# Designing an antibody Fv against yeast mL61

An arginine on a loop of the target, next to a proline and just beyond a helix bearing two aromatic side chains, is the most distinctive residue of this site. The target is large ribosomal subunit protein mL61 from Saccharomyces cerevisiae, and the binder is an antibody Fv. All structures and binding effects here are computed, not measured.

Target sequence: MSKVAQQLKFLNKISATTRLPQILVDPKKYSGLRLTFQTKNHNGHMGARVFWHNYLPTLQFYNPRMKFDVIRIKNEDKQKSVPCKLEILSHEGSVVETIDMRNKMHEDIMKDLLDKIEHVPLPENEIIRVGPQESII

Starting design: VH: QVQLVQSGAEVKKPGASVKVSCKASGYSFTYSPINWMRQAPGQGLEWMGWIYTAFNSTKYADKFQGRVTFTLDTSISTAYMELSRLRSDDTAVYYCARASPVSPYFGYWGQGTLVTVSS VL: DVVMTQSPLSLPVTLGQPASISCRSSQSVQTSNGSTFLHWYLQKPGQSPQLLIYKASNRFSGVPDRFSGSGSGTDFTLKISRVEAEDVGVYYCMQSLYLPDTFGQGTKLEIK

Predicted starting complex, target first:
Amino acid sequence: MSKVAQQLKFLNKISATTRLPQILVDPKKYSGLRLTFQTKNHNGHMGARVFWHNYLPTLQFYNPRMKFDVIRIKNEDKQKSVPCKLEILSHEGSVVETIDMRNKMHEDIMKDLLDKIEHVPLPENEIIRVGPQESII
Amino acid sequence: QVQLVQSGAEVKKPGASVKVSCKASGYSFTYSPINWMRQAPGQGLEWMGWIYTAFNSTKYADKFQGRVTFTLDTSISTAYMELSRLRSDDTAVYYCARASPVSPYFGYWGQGTLVTVSS
Amino acid sequence: DVVMTQSPLSLPVTLGQPASISCRSSQSVQTSNGSTFLHWYLQKPGQSPQLLIYKASNRFSGVPDRFSGSGSGTDFTLKISRVEAEDVGVYYCMQSLYLPDTFGQGTKLEIK
């Protein structure tokens, strides 16, 4: 696969093929999202990491004014529990909602977010697809 | 193909209100915010706020809060800006512009509407 | 509010020569993942503003390749490699990361 084709596949993964996070969020109500979870995957933190890698880029692509903060906590002790949460933030910096990400698949974390955050799904004709002669707008 | 056509110039007295229309065509009106800017004679551009059609949600710059109202008529793909309690320093050209959810920059602008406020 | 400061405010240029316009923001207009929300517009005499450059360095559709943008964080530059008569007007930078969206004061480019 050519370097151009690899770049286009990566861009379209963010913009088009990752479907659940293809939503608009009202920038008047929310300033962003904050993820807090540990650097190791034990204690049920794997779903948070996969949400961060697979879903957050698409959320940011369609909501460029929102801030996405990721706080990683170093925890090598499997007996110690540290926060594993997704926070929806207001512009004053207060937490509007908190979602427990522990022991959840990234898809279930996304569905919980959709239940808590006011949003509008993008229709198919508004989904951005990048071709060889196009730049991402 | 994308086009924003604004209503014509207006002359108003201090204390009156003005309502400027912005008719959109060539794109999906529901999913693109409309932004409003103004430019006083010889001056720079000033952002007044936006209306986010997907949420029927408005944000006004603090300077205009309480005097400006943005509304929509989606049946005719038209946005409106109403500015009340006009003062002489509200004399300006008023612009609407289209942004997109992924691109918070203004690729397409209306032609502008001159509002003159004089006694 | 994010203050956008342009320099120079007046730019007389000899036809065919290069021109450079600076824009500085009072805080970074770049997200943590590297996206930059700094844009350049040209307002030709008697016309509405038109988009030239979006996200610091991307030319908008129909913009000649003699226009280029660069910069990151708080410092940005618009360059015109060879000024033409049609380039006369007022150039504005704008940030759109933080509400309210804010414009620079404008740079008036004239042929001397």

Numbering is sequential along each chain. Binder residues are marked VH or VL, and all others belong to the target.

The arginine, Arg65, starts in a salt bridge with VL Asp101, while VH Pro104 lies against it and Pro64. On the helix, VH Val102 touches Phe61 and Tyr62, and VL Asn33 hydrogen-bonds to Gln60. VH Phe55 spans the loops around Leu24 and Val120. Each step applies script-chosen substitutions to the working design, the best one so far.

## Step 1: VL S32G and S35L

VL S32G with S35L is expected to lower affinity, though with some doubt. Neither position holds a steady target contact before or after. Elsewhere, VH Val102 loses Phe61 while other contacts form, including one between VH Phe55 and Glu118, so the contacts give no clear explanation. The pair is dropped.

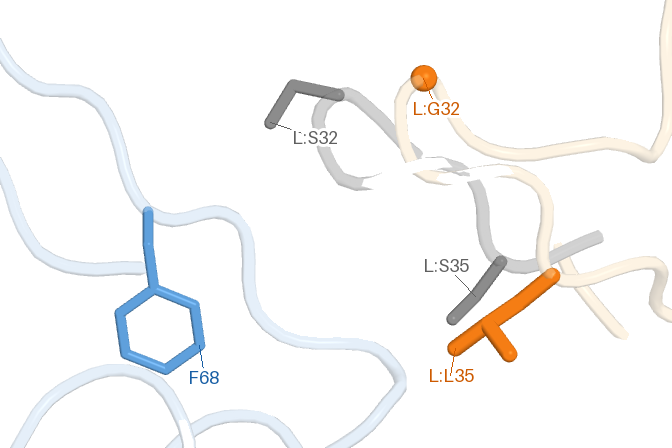
VL S35L and S32G near target Phe68, with old side chains gray, new ones orange and the target blue. Each close-up shows one of several predicted models, with close polar atoms joined by dashes; a bond that most other predictions lack is treated as absent in the text.

## Step 2: VH F55M and VL S32N

Consider VH F55M with VL S32N. Relative to the working design, predicted affinity is about the same. Methionine keeps the phenylalanine's contacts with Leu24, Val25, Asp26 and Val120, missing His119, which suggests that a flexible hydrophobic chain can cover much of this patch. VL Asn32 only grazes Asp69. New VL hydrogen bonds to Ser135 may offset lost packing on Pro27. Neither substitution is kept.

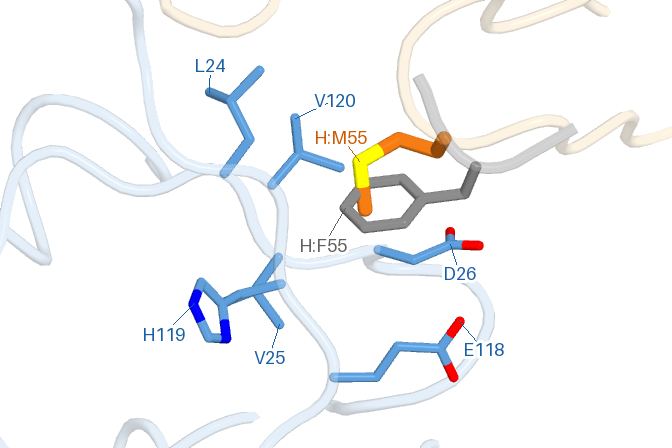
VH F55M among target Leu24, Val25, Asp26, His119 and Val120.

## Step 3: VH F55L and S57E

VH F55L with S57E appears to impair predicted binding greatly and is discarded. Neither new residue can be placed reliably. Leucine offers less surface than the ring it replaces, and glutamate puts a negative charge where VH Ser57 hydrogen-bonds to acidic Asp26. Either could be responsible.

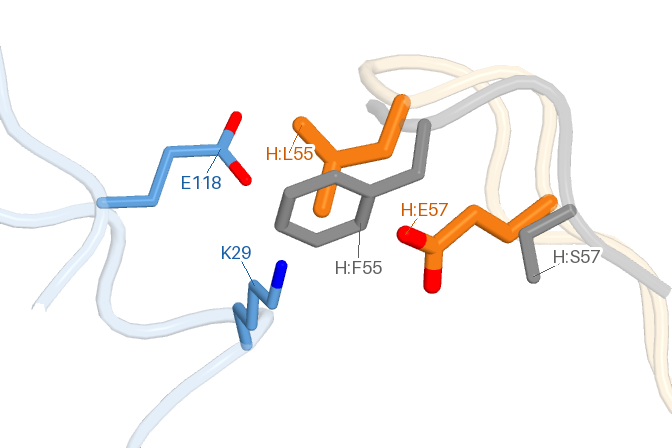
VH F55L and S57E with target Lys29 and Glu118, the old binder overlaid on the new pose.

## Step 4: VH W50Q and P104E

Put simply, VH W50Q with P104E is predicted to make the binder stick far less tightly. The original residues rest on Pro27 and on Pro64 and Arg65, respectively. Their replacements have no dependable pose, but polar side chains plausibly suit those proline rings poorly. The working design stands.

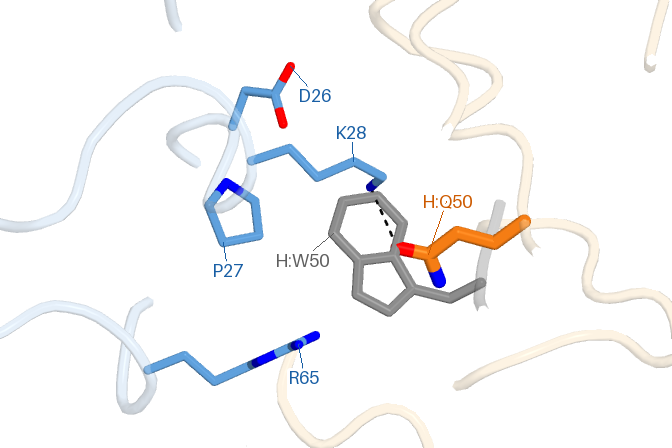
VH W50Q beside target Asp26, Pro27, Lys28 and Arg65.

## Step 5: VH Y52V and VL L97W

VH Y52V with VL L97W is expected to lower affinity and is not adopted. Valine may be too short to reach Pro27 as the tyrosine does, while tryptophan adds bulk at a position with no steady contact. The new geometry is too uncertain to separate these possibilities.

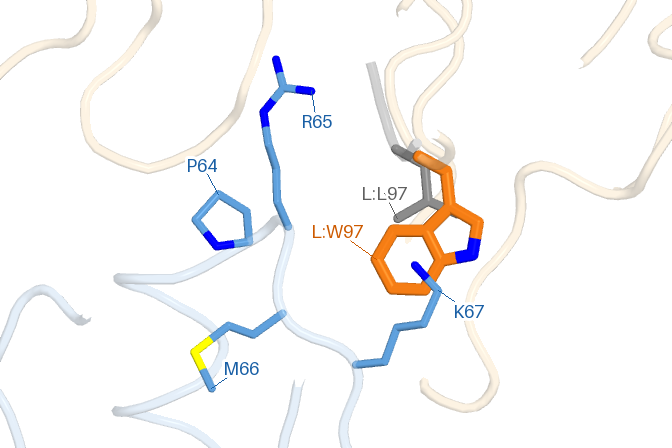
VL L97W near target Pro64, Arg65, Met66 and Lys67.

## Step 6: VH Y31W and P104D, VL Y54F and S96Q

Consider VH Y31W and P104D with VL Y54F and S96Q. Predicted affinity falls sharply, and the set is dropped. The original VL residues only brush the target, whereas VH Tyr31 packs against Pro123 and Glu126, and VH Pro104 against Pro64 and Arg65. An acid at VH 104 again accompanies a loss, although the unresolved pose leaves the cause open.

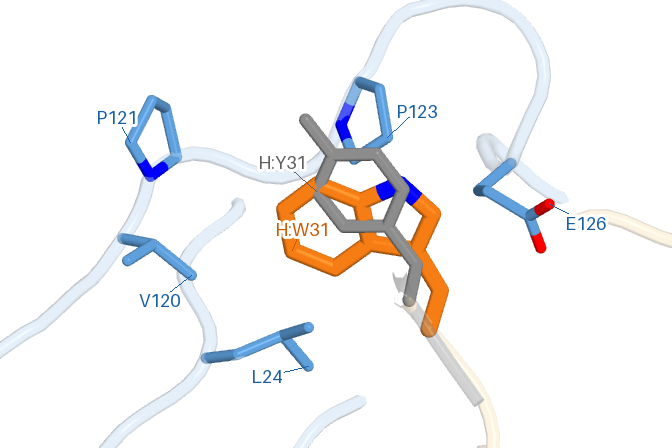
VH Y31W with target Leu24, Val120, Pro123 and Glu126.

## Step 7: VH W50R, A54W and F55Y, VL S32I

VH W50R, A54W and F55Y with VL S32I appear to impair modelled binding severely. No trustworthy arrangement emerges. Arginine replaces an aromatic contact on Pro27, and the larger residues at VH 54 and 55 may crowd Leu24 and Val120. None is carried forward.

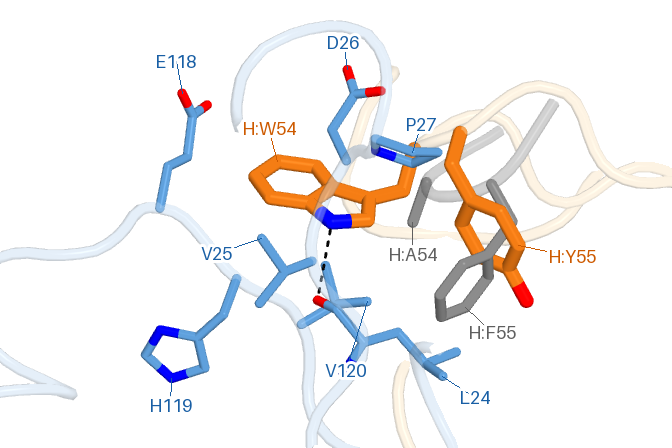
VH F55Y and A54W near target Leu24, Asp26 and Val120, the old binder overlaid on the new pose.

## Step 8: VH V102Y and VL T31E

In the prediction, VH V102Y with VL T31E makes the binder hold much less tightly. VH Val102 fits against Phe61, Tyr62 and Ile128, where tyrosine may be too large. VL Thr31 has no steady contact to lose, but the added charge could also matter. Neither replacement is placed with confidence, and both are dropped.

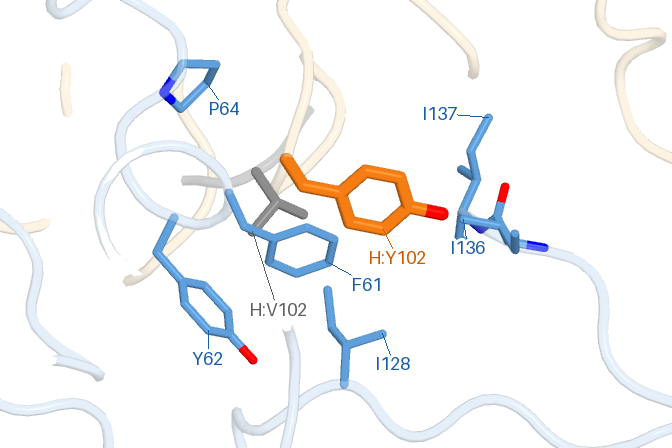
VH V102Y among target Phe61, Tyr62, Pro64 and Ile128.

## Step 9: VH S57W, T58W and P101V, VL T31Y

VH S57W, T58W and P101V with VL T31Y are expected to lower affinity greatly. Tryptophans replace small residues that hydrogen-bond to Asp26 and Lys28, and the VH proline resting on Leu24 is removed. Crowding or an altered loop shape is plausible, but the pose is unreliable. The set is discarded.

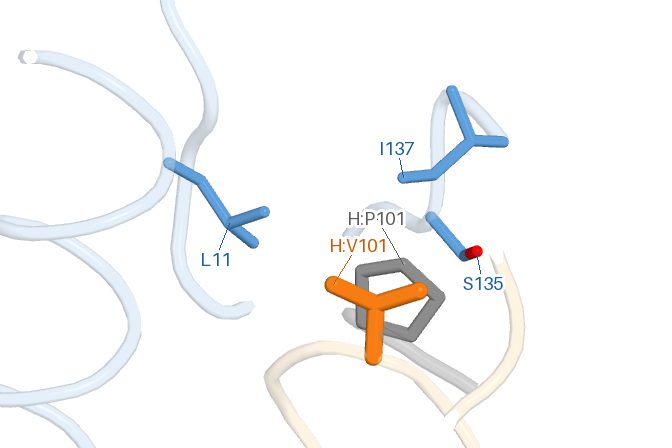
VH P101V with target Leu11, Ser135 and Ile137, the old binder overlaid on the new pose.

## Step 10: VH S28N, P33L and P104F, VL D101P

Consider VH S28N, P33L and P104F with VL D101P. Computed affinity is far lower, so the working design stays. The new contacts cannot be read reliably, but proline cannot replace the salt bridge from VL Asp101 to Arg65. The VH substitutions also alter residues touching Glu126 and Pro64, so the cause may be shared.

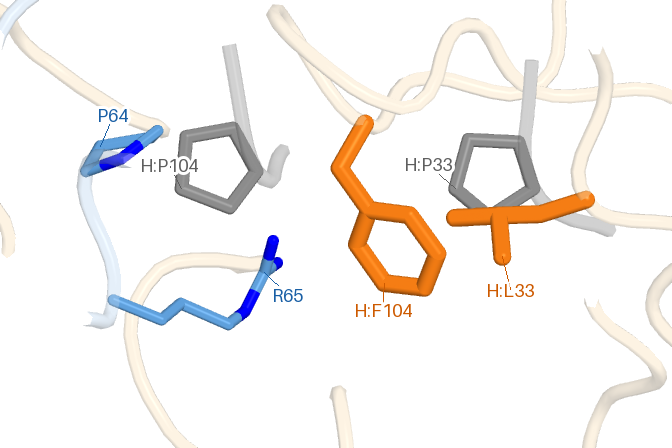
VH P104F and P33L with target Pro64 and Arg65.

## Step 11: VL Y54L and Y98M

VL Y54L with Y98M appears to have little effect on predicted binding. The framework residue VL Tyr54 gives up only a glancing contact with Ser135, and VL 98 has no steady partner either way. Small gains at VH Ser28 and VH Tyr31 bring no evident benefit. The pair is not kept.

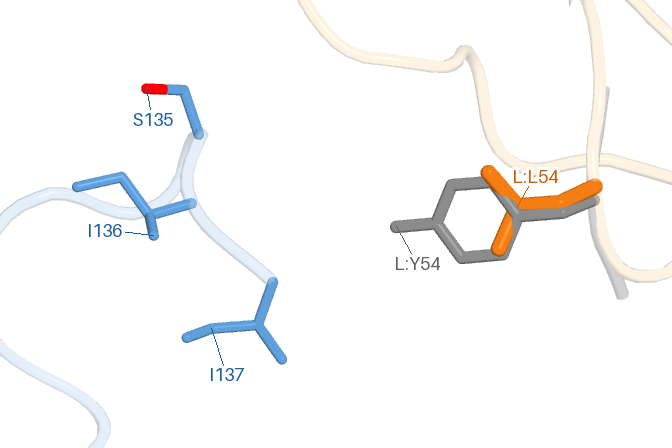
VL Y54L beside target Ser135, Ile136 and Ile137.

## Step 12: VH S32L, S100N, V102T and P104F

Put simply, VH S32L, S100N, V102T and P104F are predicted to loosen the binder's hold. VH Leu32 and VH Asn100 both reach Glu126, but VH Ser28 and VH Tyr31 lose it. VH Phe104 retains Pro64 and Arg65. VH Thr102 keeps Tyr62 while losing Phe61 and Ile128, suggesting that a hydroxyl suits this hydrophobic patch poorly. The set is dropped.

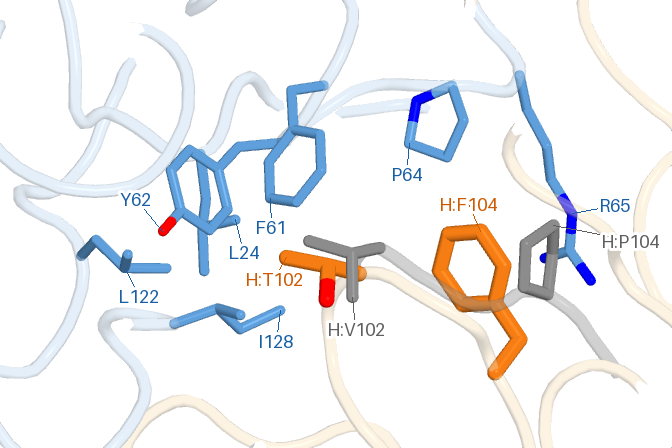
VH V102T and P104F with target Phe61, Tyr62, Pro64, Arg65 and Ile128.

## Step 13: VH Y52W, T58A and S100D, VL D101L

VH Y52W, T58A and S100D with VL D101L are expected to lower affinity steeply and are discarded. The pose is uncertain, but Arg65 again loses its acidic partner. Since asparagine at VH 100 reaches Glu126 in step 12, aspartate there might also be repelled.

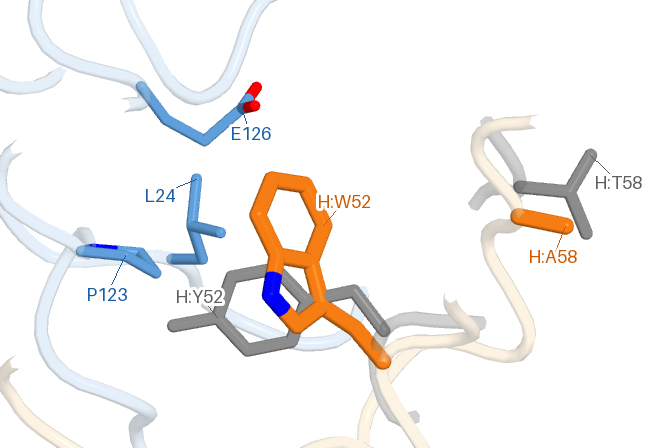
VH Y52W and T58A with target Leu24, Pro123 and Glu126, the old binder overlaid on the new pose.

## Step 14: VH Y52W and VL N33L

Consider VH Y52W with VL N33L. Predicted affinity is slightly raised, and both enter the working design. Tryptophan keeps an aromatic face on Pro27, while leucine trades a hydrogen bond to Gln60 for packing against it. VH Tyr31 gains Val120 and the VL Ser96 backbone bonds to Arg65, but VH Ser28 and VH Tyr31 lose Glu126. This exchange may explain why the gain is small.

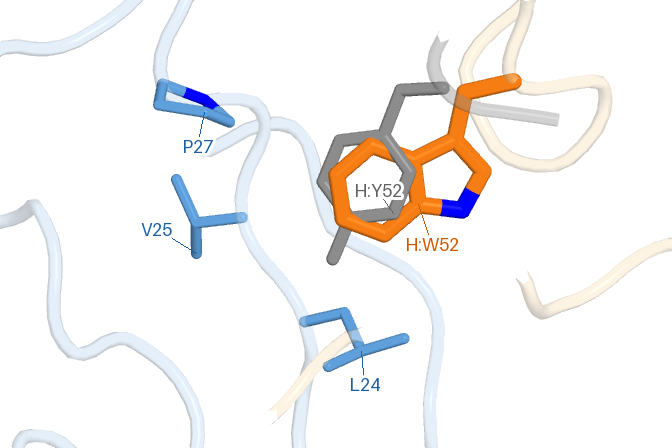
VH Y52W beside target Leu24, Val25 and Pro27.

## Step 15: VL T31N and S32G

VL T31N with S32G appears to improve predicted binding greatly, and both are kept. Where threonine only skims Pro64, VL Asn31 hydrogen-bonds to its backbone and packs against Gln60. VL Gly32 scarcely touches Gln60 but may let the loop settle. VH Tyr31 also regains Glu126, and VH Pro104 gains packing on Pro64. The short amide is a plausible source of the gain, although no variant isolates it.

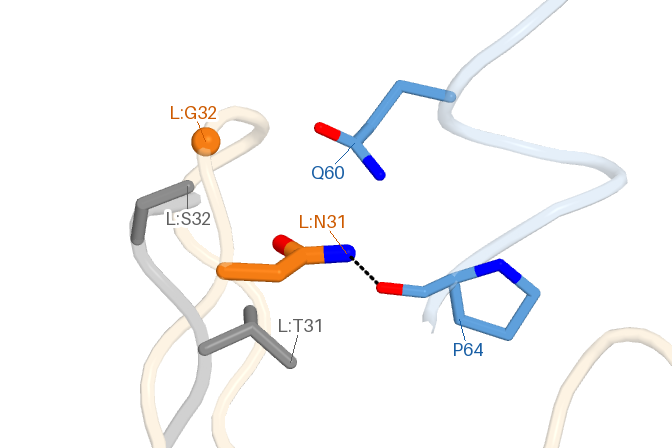
VL T31N and S32G with target Gln60 and Pro64.

## Step 16: VH T30K and VL Y98E

Put simply, VH T30K with VL Y98E is predicted to leave the binder sticking much as before. Neither original residue has a steady contact. VL Glu98 now forms a salt bridge with Lys67, while VH Lys30 merely brushes Val120. The bridge may barely repay the cost of shedding water from its charges. The pair is not adopted.

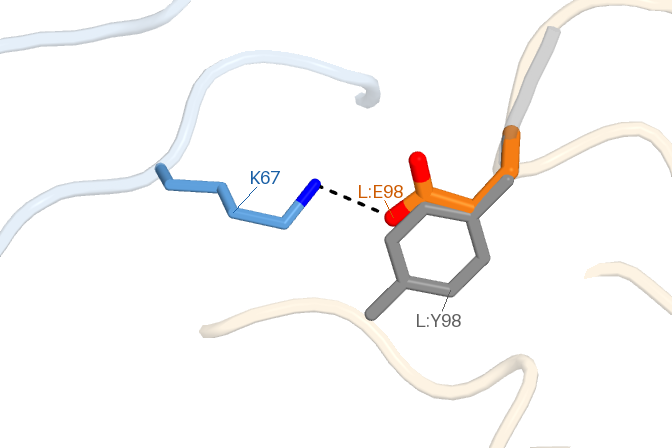
VL Y98E beside target Lys67.

## Step 17: VH A99E, S103Q and P104L, VL Y98E

VH A99E, S103Q and P104L with VL Y98E are expected to raise affinity, and all join the working design. VH Glu99 forms a salt bridge with Arg65 where alanine has no steady contact. VH Leu104 covers Pro64 and Arg65, whereas the proline by now contacts only Pro64, although VH Trp50 loses its own contact with Arg65. VH Gln103 grazes Ile128, and VL Glu98 again pairs with Lys67. Given step 16, the substitutions around Arg65 are the likelier contributors.

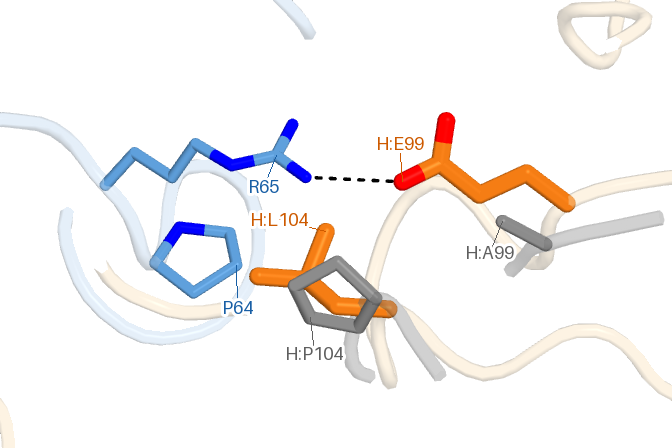
VH P104L and A99E with target Pro64 and Arg65.

## Step 18: VH T58A and VL S35L

Consider VH T58A with VL S35L. Predicted affinity is lowered, and the pair is dropped. The hydrogen bond from VH 58 to Lys28 survives, since it uses the backbone. VL 35 goes from skimming Ile137 to packing against Phe61, and other contacts form, but VH Val102 loses Ile128. As in step 1, VL S35L accompanies a lost VH Val102 contact, hinting at a disturbance of that patch without establishing the cause.

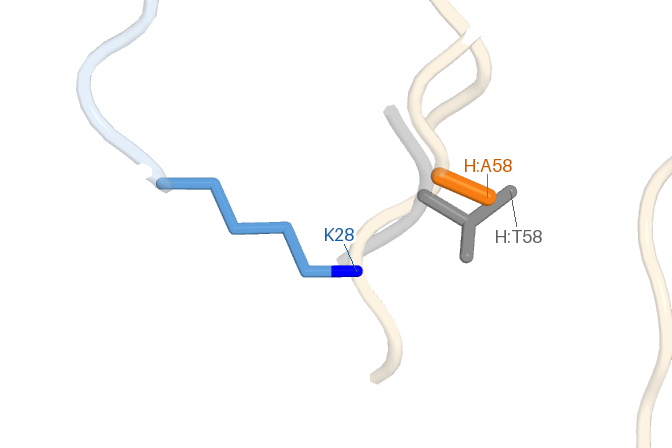
VH T58A beside target Lys28.

## The final design

The best design comes from step 17 and is predicted to bind far better than the start, with a confidently modelled interface. It carries VH Y52W, A99E, S103Q and P104L, and VL T31N, S32G, N33L and Y98E.

Final sequence: VH: QVQLVQSGAEVKKPGASVKVSCKASGYSFTYSPINWMRQAPGQGLEWMGWIWTAFNSTKYADKFQGRVTFTLDTSISTAYMELSRLRSDDTAVYYCARESPVQLYFGYWGQGTLVTVSS VL: DVVMTQSPLSLPVTLGQPASISCRSSQSVQNGLGSTFLHWYLQKPGQSPQLLIYKASNRFSGVPDRFSGSGSGTDFTLKISRVEAEDVGVYYCMQSLELPDTFGQGTKLEIK

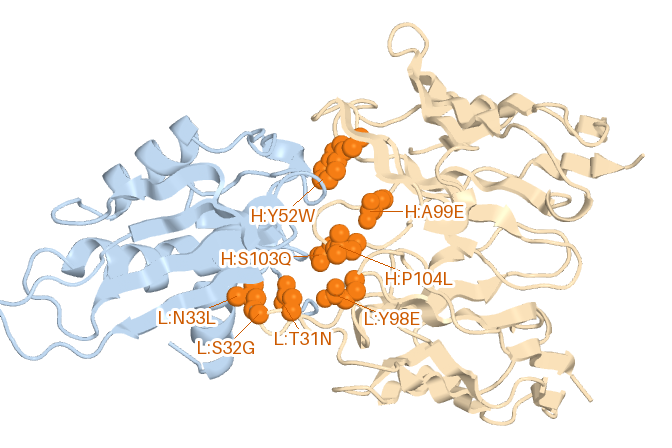
The whole final complex, with the target pale blue, the binder pale orange and side chains that differ from the start as orange spheres.

## What this target wants from a binder

The predictions favor surrounding Arg65 with both charge and packing: acids at VH 99 and VL 101, a backbone hydrogen bond from VL Ser96, and leucine at VH 104 against the arginine and Pro64. Nearby, they favor asparagine at VL 31 for the Pro64 backbone, together with glycine at VL 32 and leucine at VL 33 along Pro57, Gln60 and Phe61.

The remaining surface appears to suit a compact hydrophobic valine at VH 102, aromatic rings at VH 50 and 52 against Pro27, and phenylalanine or perhaps methionine at VH 55. Small polar residues at VH 57 and 58 meet Asp26 and Lys28, while VH Tyr31 and VH Arg98 engage Glu126.

The predictions disfavor designs that remove the VL 101 acid, put an acid at VH 104, make VH 102 bulky or polar, strip the rings from VH 50 or 52, place bulk or negative charge at VH 57, or carry leucine at VL 35. Each of these preferences is inferred from substitutions made in combination.